# Substitutions in a minibinder against a MOSC domain-containing protein

The target is a MOSC domain-containing protein from Pseudomonadota.

Target sequence: MNAVVKELITYPVKGLSGQQLETVKLEESRGFPLDRAFAFARYDSGMDPANPRPMPKSRFLVLARDAALARLNTRLDTTTKQLFIQDGGENLVFDCATDEGMAEAAHFLSTVVGLEADKTPNFIDGGDLRFTDVCMTSPQYMHAISIINLASVRALSEAIGRDVDPHRFRGNLLIDGWEAFSELEALDREVEVNGVKLRILQRTRRCPATQVNLQTAERDLDVPALIEEHFGHRDMGVYAEVLTGGDIKVGDAVGSL

Starting binder sequence: MRIILTAIGDPDAGPAIPNLNAASRRAVAAAIRENAGKDAVVDVDLVSESGRKLLIRIRFIKS

Here is the predicted structure of the unmutated complex.
Amino acid sequence: MNAVVKELITYPVKGLSGQQLETVKLEESRGFPLDRAFAFARYDSGMDPANPRPMPKSRFLVLARDAALARLNTRLDTTTKQLFIQDGGENLVFDCATDEGMAEAAHFLSTVVGLEADKTPNFIDGGDLRFTDVCMTSPQYMHAISIINLASVRALSEAIGRDVDPHRFRGNLLIDGWEAFSELEALDREVEVNGVKLRILQRTRRCPATQVNLQTAERDLDVPALIEEHFGHRDMGVYAEVLTGGDIKVGDAVGSL
Amino acid sequence: MRIILTAIGDPDAGPAIPNLNAASRRAVAAAIRENAGKDAVVDVDLVSESGRKLLIRIRFIKS
């Protein structure tokens, strides 16, 4: 059975909702378009919005620290920089192309996560930077894509007797049809998808962000600890670099590992 | 300032507004530029990414 692309997801704003794609164009040595290109830096992060730089994830609003963010369904239009936020029955839009809109979005998020009024974060447009969890390691890792093997997520679900939403892992390329956890043994292997070539770089060690239920915003499962208990590691999925660019769409065949 | 979108004219729809298509997002951007700094209400015809036609009330509320 050949593996297939099941989902393509970009996360334009670090810590906020994923945005589904039917197709994606990948370029050599770059991640998904504008994936984590934007972030909300904490008031005391040391970030200069005019001259952004890579920083540890603790300097940003992130699910690892700010589970309440999962209450929101967000969409950033990367061409207009409008940030649409659905919070329960309310639909808001913030014009993050303007200083006023950025400040209003940051103020709204600070109330969602319970920050004091004088600790409002800053909206950061990273330019060519990507605020991925591995952005501090190197430019290669900053621009890596995150691959999730859906069979590995199902194996975890079966081991714990409870459905684990694969979106907890915030991956870009969700693949079905590989053997469970086989991707973790495939470092340096090349994978082909419709002419695109990817090289697996590193296992993705999971953090407390994966504890957050994306429907309830509660930390209902200690996913890293559960992976370790049942499988002896804390990894789910891998980072990969793009060696040869091209177009990928949902349903494309994926090479075996 | 707070900018709130409300779907009007469909009592069976939930409060959620589906993702807007590109032209509709540009129309929202234009409305924001025209109403910066004002209390205002603008009703606009917009279209979702799936092609669903929507009448959306945009409320501009000064702090």

All the structures and binding effects here come from computation rather than measurement.

1. We begin with L to Y at position 5 and I to H at position 17. According to the structural model, the pair greatly decreases binding relative to the parent, our best design so far. In the parent, L5 on the binder's first strand rests against target F84 and V93, while I17 in its first helix meets target N91. The variant cannot be placed reliably, so we cannot apportion the loss, and we keep the parent.

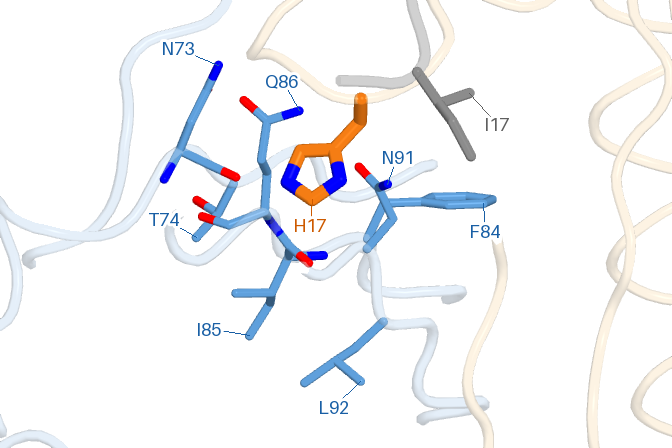
I to H at position 17, laid onto the parent's pose near target F84, Q86 and N91, with the old side chain gray, the new one orange and target residues blue. These views use one predicted model apiece and draw its polar contacts as dashes; the description keeps to bonds found in a majority of the models.

2. Once we change I to L at position 4 and A to P at position 29, the predicted interaction is about as strong as the parent's. On the strand, L4 sits more fully against target E90 and L92, and in the second helix P29 does likewise with target Q82. Binder R2 and P15 lose contacts with target L92 and G89, perhaps offsetting those gains. Neither substitution is kept.

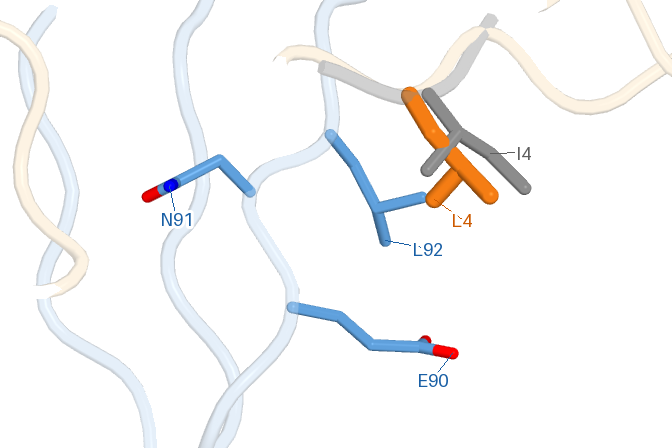
I to L at position 4, beside target E90, N91 and L92.

3. With S to R at position 63, the binder is predicted to bind about as tightly. The terminal serine only grazes target E104, and arginine finds no lasting partner despite its complementary charge. The parent stays.

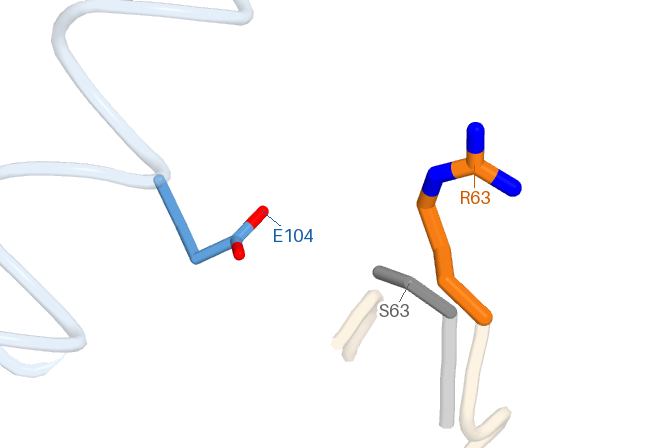
S to R at position 63, with target E104.

4. After L to Q at position 5, the modelled binder holds on far more loosely than the parent. Leucine offers a hydrocarbon surface to target F84 and V93, and a polar amide is probably a poor replacement. With no dependable pose for the variant, that remains an inference. We keep leucine.

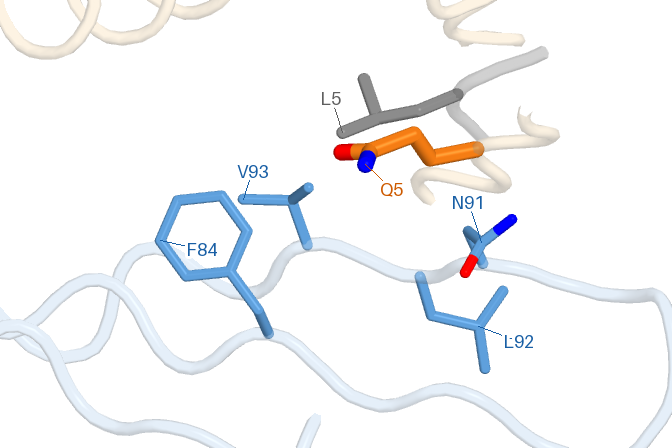
L to Q at position 5, among target F84, N91, L92 and V93.

5. As for M to N at position 1, the binder ends up binding about as well as before in the prediction. The backbone hydrogen bond to target E104 survives, and asparagine adds a hydrogen bond to target E100, while binder R2 loses touch with target L92. A bond at the chain's end may gain little in competition with water. Methionine stays.

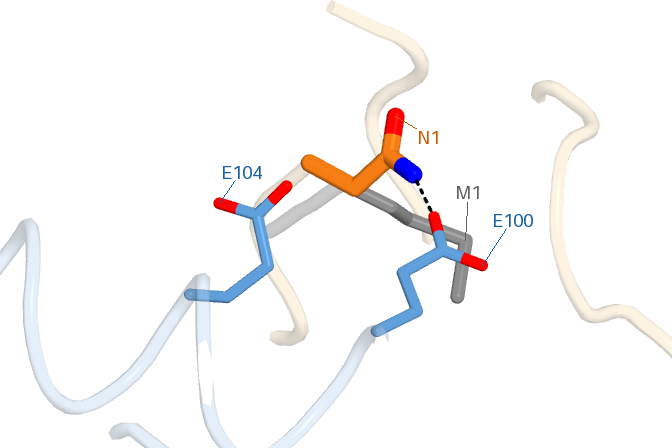
M to N at position 1, near target E100 and E104.

6. This round combines A to V at position 16, A to G at position 29 and I to F at position 32, and the model has binding fall sharply. In the parent, both alanines make only glancing contact, while I32 lies against target V93 and D95. The variant has no trustworthy placement. Phenylalanine might crowd that patch, or glycine and valine might weaken their helices, but we cannot separate the effects. All are dropped.

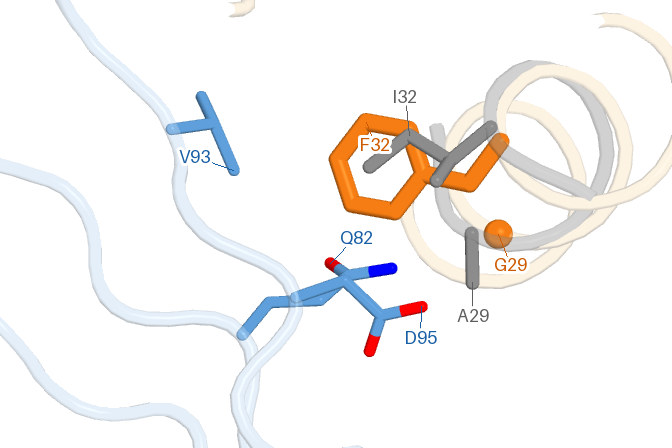
I to F at position 32 and A to G at position 29, with target Q82, V93 and D95.

7. Once we change N to H at position 19, V to A at position 28 and I to L at position 32, the computed interaction is badly undermined. Binder position 19 still meets target R75, but A28 gives up valine's light contact with target F84 and V93. Binder L32 keeps target V93 and trades D95 for Q82. Binder R25 also stops leaning on target D77, although binder I4 settles against target E90. The second helix may fit less well, but no single cause is isolated. The parent stays.

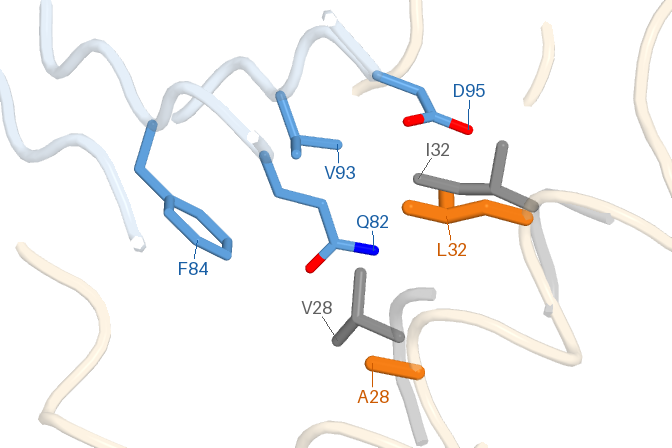
I to L at position 32 and V to A at position 28, with target Q82, F84, V93 and D95.

8. With N to L at position 21, the binder is expected to bind far less tightly. This loop asparagine has no persistent target contact, and the variant's placement is uncertain, so contacts do not explain the loss. Asparagine may support the loop's shape, and we retain it.

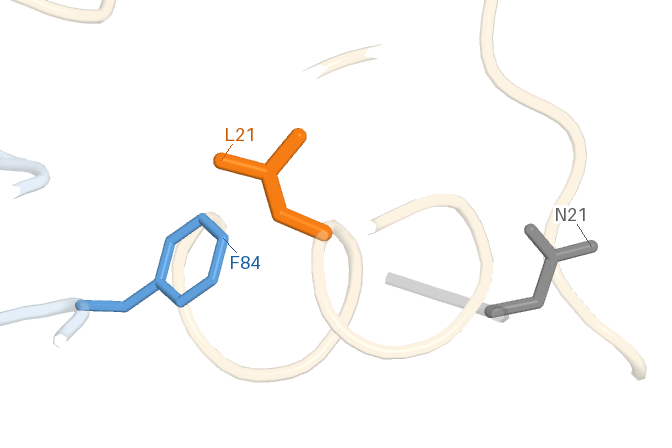
N to L at position 21, laid onto the parent's pose, with target F84.

9. After L to V at position 5, the binder's predicted hold is looser than the parent's. Valine keeps the backbone pairing with target N91 and still touches V93, but no longer lies against F84. Binder P15 and N19 lose contacts too. Valine is hydrophobic and suits a strand, yet it seems too short here, and we leave it behind.

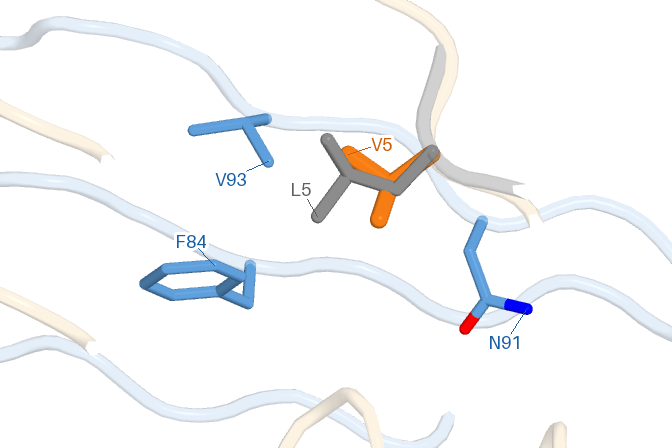
L to V at position 5, with target F84, N91 and V93.

10. As for L to Y at position 5 on its own, the modelled binder ends up binding worse. Tyrosine keeps target F84 and V93 and spreads onto N91 and L92. Meanwhile, binder P15 loses its contacts, and binder I17 moves from target N91 to N73, T74 and R75. The larger ring may be displacing the first helix. The loss is milder than in round 1, suggesting that histidine at position 17 adds harm there. Leucine stays.

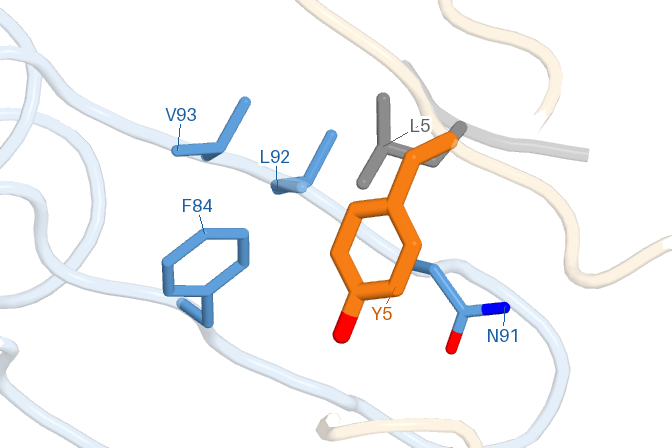
L to Y at position 5, with target F84, N91, L92 and V93.

11. According to the structural model, L to N at position 5 greatly decreases binding. The binder shifts, and asparagine merely brushes target N91, leaving F84 and V93 behind. Binder I3 loses its backbone pairing with target V93, and new contacts from binder I17 and R25 apparently cannot compensate. As with glutamine, an amide seems ill suited to this hydrophobic patch. We keep the parent.

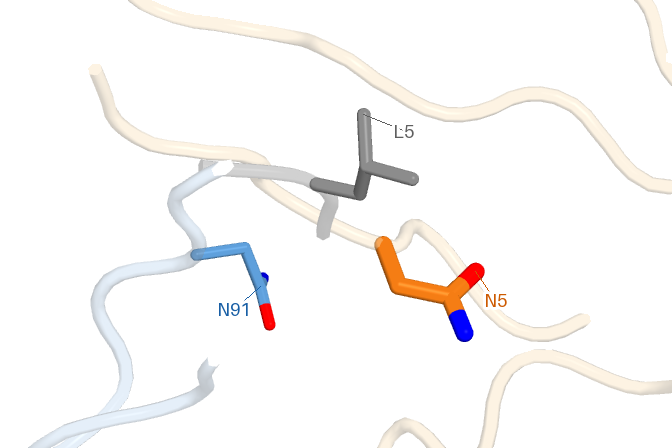
L to N at position 5, with the old binder laid onto the new pose beside target N91.

12. Once we change I to R at position 4 and P to E at position 15, the predicted interaction is strengthened. Where isoleucine only skims the target, R4 forms a salt bridge with target E90 and lies along L92. Binder position 15 exchanges its contacts with target G89 and N91 for a backbone hydrogen bond to Q86. Binder G14 gains backbone hydrogen bonds to target Q86 and N91, and binder P18 reaches target N73, while binder L5 and N19 give up some contact. Charge pairing and a backbone freed from proline are both plausible reasons, and neither is tested alone. This becomes the parent.

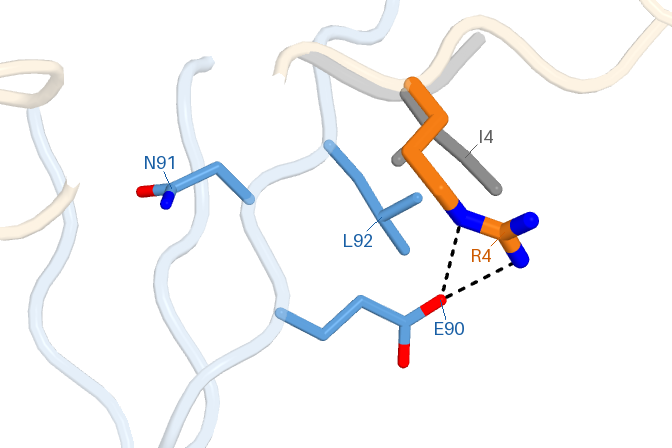
I to R at position 4, with target E90, N91 and L92.

13. With P to L at position 18, the binder appears in the model to bind more tightly. In the first helix, proline touches target N73 and Q86, whereas leucine spans N73, T74, R75 and F84. Burying more hydrophobic surface beside target F84 probably outweighs the losses, which include the hydrogen bonds from binder G14. We carry L18 forward.

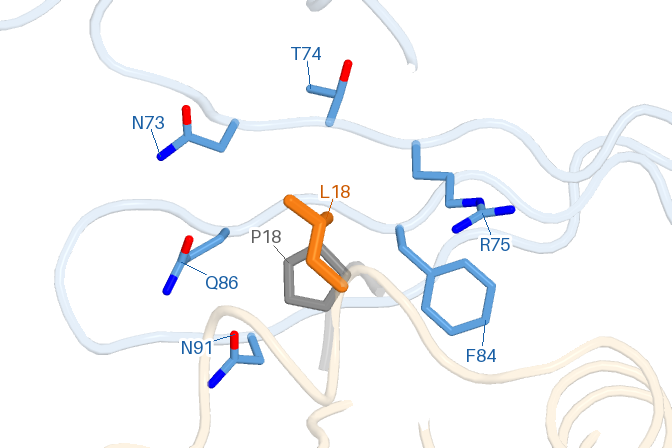
P to L at position 18, among target N73, T74, R75, F84 and Q86.

14. After T to S at position 6, the binder is predicted to hold on about as tightly as the parent. Neither side chain engages the target steadily from this strand position, so the missing methyl group seems to matter little. Threonine stays.

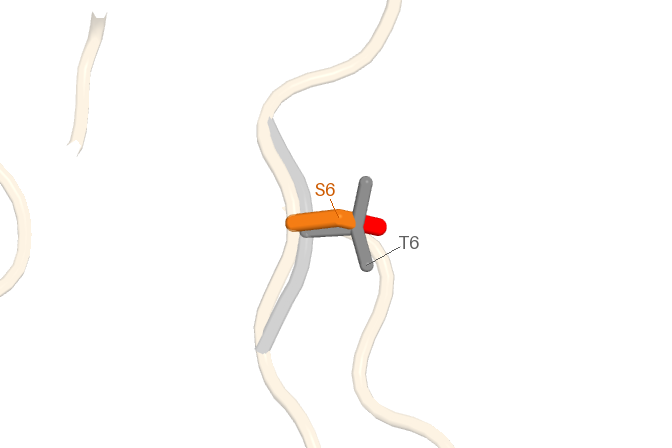
T to S at position 6, with no target residue close enough to draw.

15. As for T to S at position 6 with A to E at position 30 and V to T at position 47, computed binding ends up much as before. These sites, in the first strand, second helix and second strand, make no sustained target contact before or after. Binder L5 loses its contact with target F84 at no evident cost, perhaps because binder L18 now also covers that ring. The parent is unchanged.

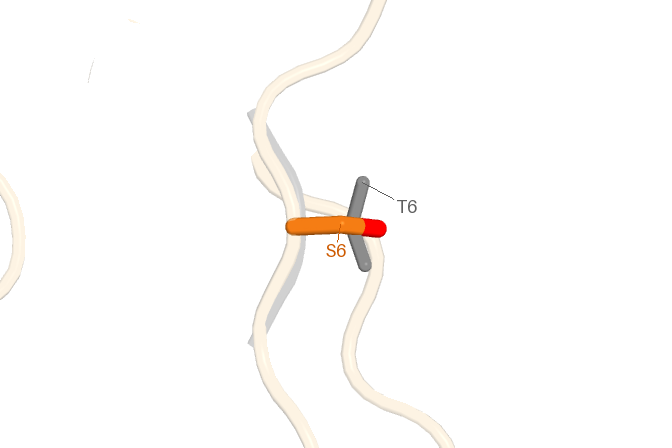
T to S at position 6, with no target residue near enough to show.

16. We now combine N to K at position 19, A to E at position 30 and V to R at position 44, which the structural model says increases binding. The parent's loop residue N19 hydrogen-bonds to target R75, whereas lysine scarcely reaches it. Binder positions 30 and 44 have no stable target contact either way. Binder G14 regains its backbone hydrogen bond to target N91, but the contacts do not clearly explain the gain or single out a substitution. We keep all three.

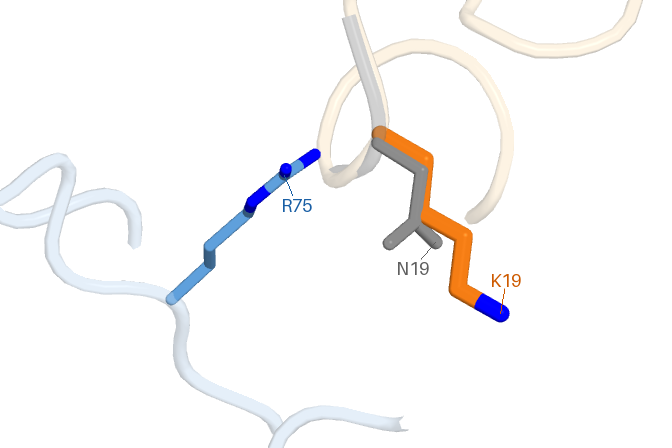
N to K at position 19, with target R75.

The best design overall is the one from round 16. It carries R4, E15, L18, K19, E30 and R44, and is predicted to bind far better than the start.

Final binder sequence: MRIRLTAIGDPDAGEAILKLNAASRRAVAEAIRENAGKDAVVDRDLVSESGRKLLIRIRFIKS

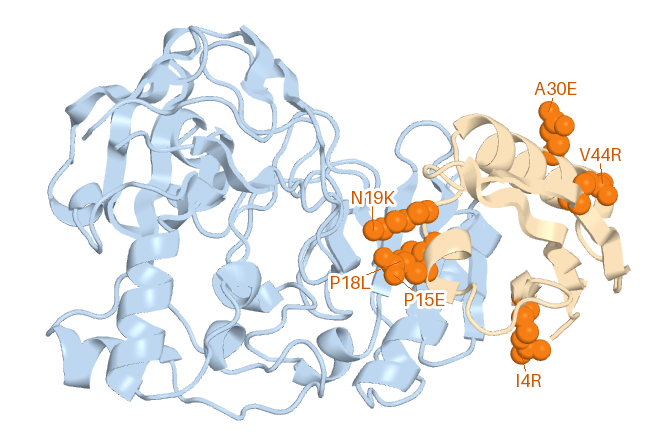
The whole final complex, with the target pale blue, the binder pale orange and side chains that differ from the start as orange spheres.

So what does this target want? The predictions favor a binder strand whose backbone pairs with target V93 and N91 through I3 and L5. Around it they favor aliphatic side chains: L5 against target F84 and V93, and L18 across target N73 to R75 and F84, with I17 retained at target N91 and I32 at target V93 and D95. Opposite charges complete the modelled interface, pairing binder R4 with target E90, binder R25 with target D77 and binder E49 with target R75, though none of these is tested alone.

The predictions argue against making position 5 polar, shorter or bulkier, and against replacing binder N21 with leucine, even though it has no steady partner on the target. They also disfavor both combinations that alter I32 along with a neighbor in its helix, while the substitutions tried at the chain ends and at position 6 offer no clear gain.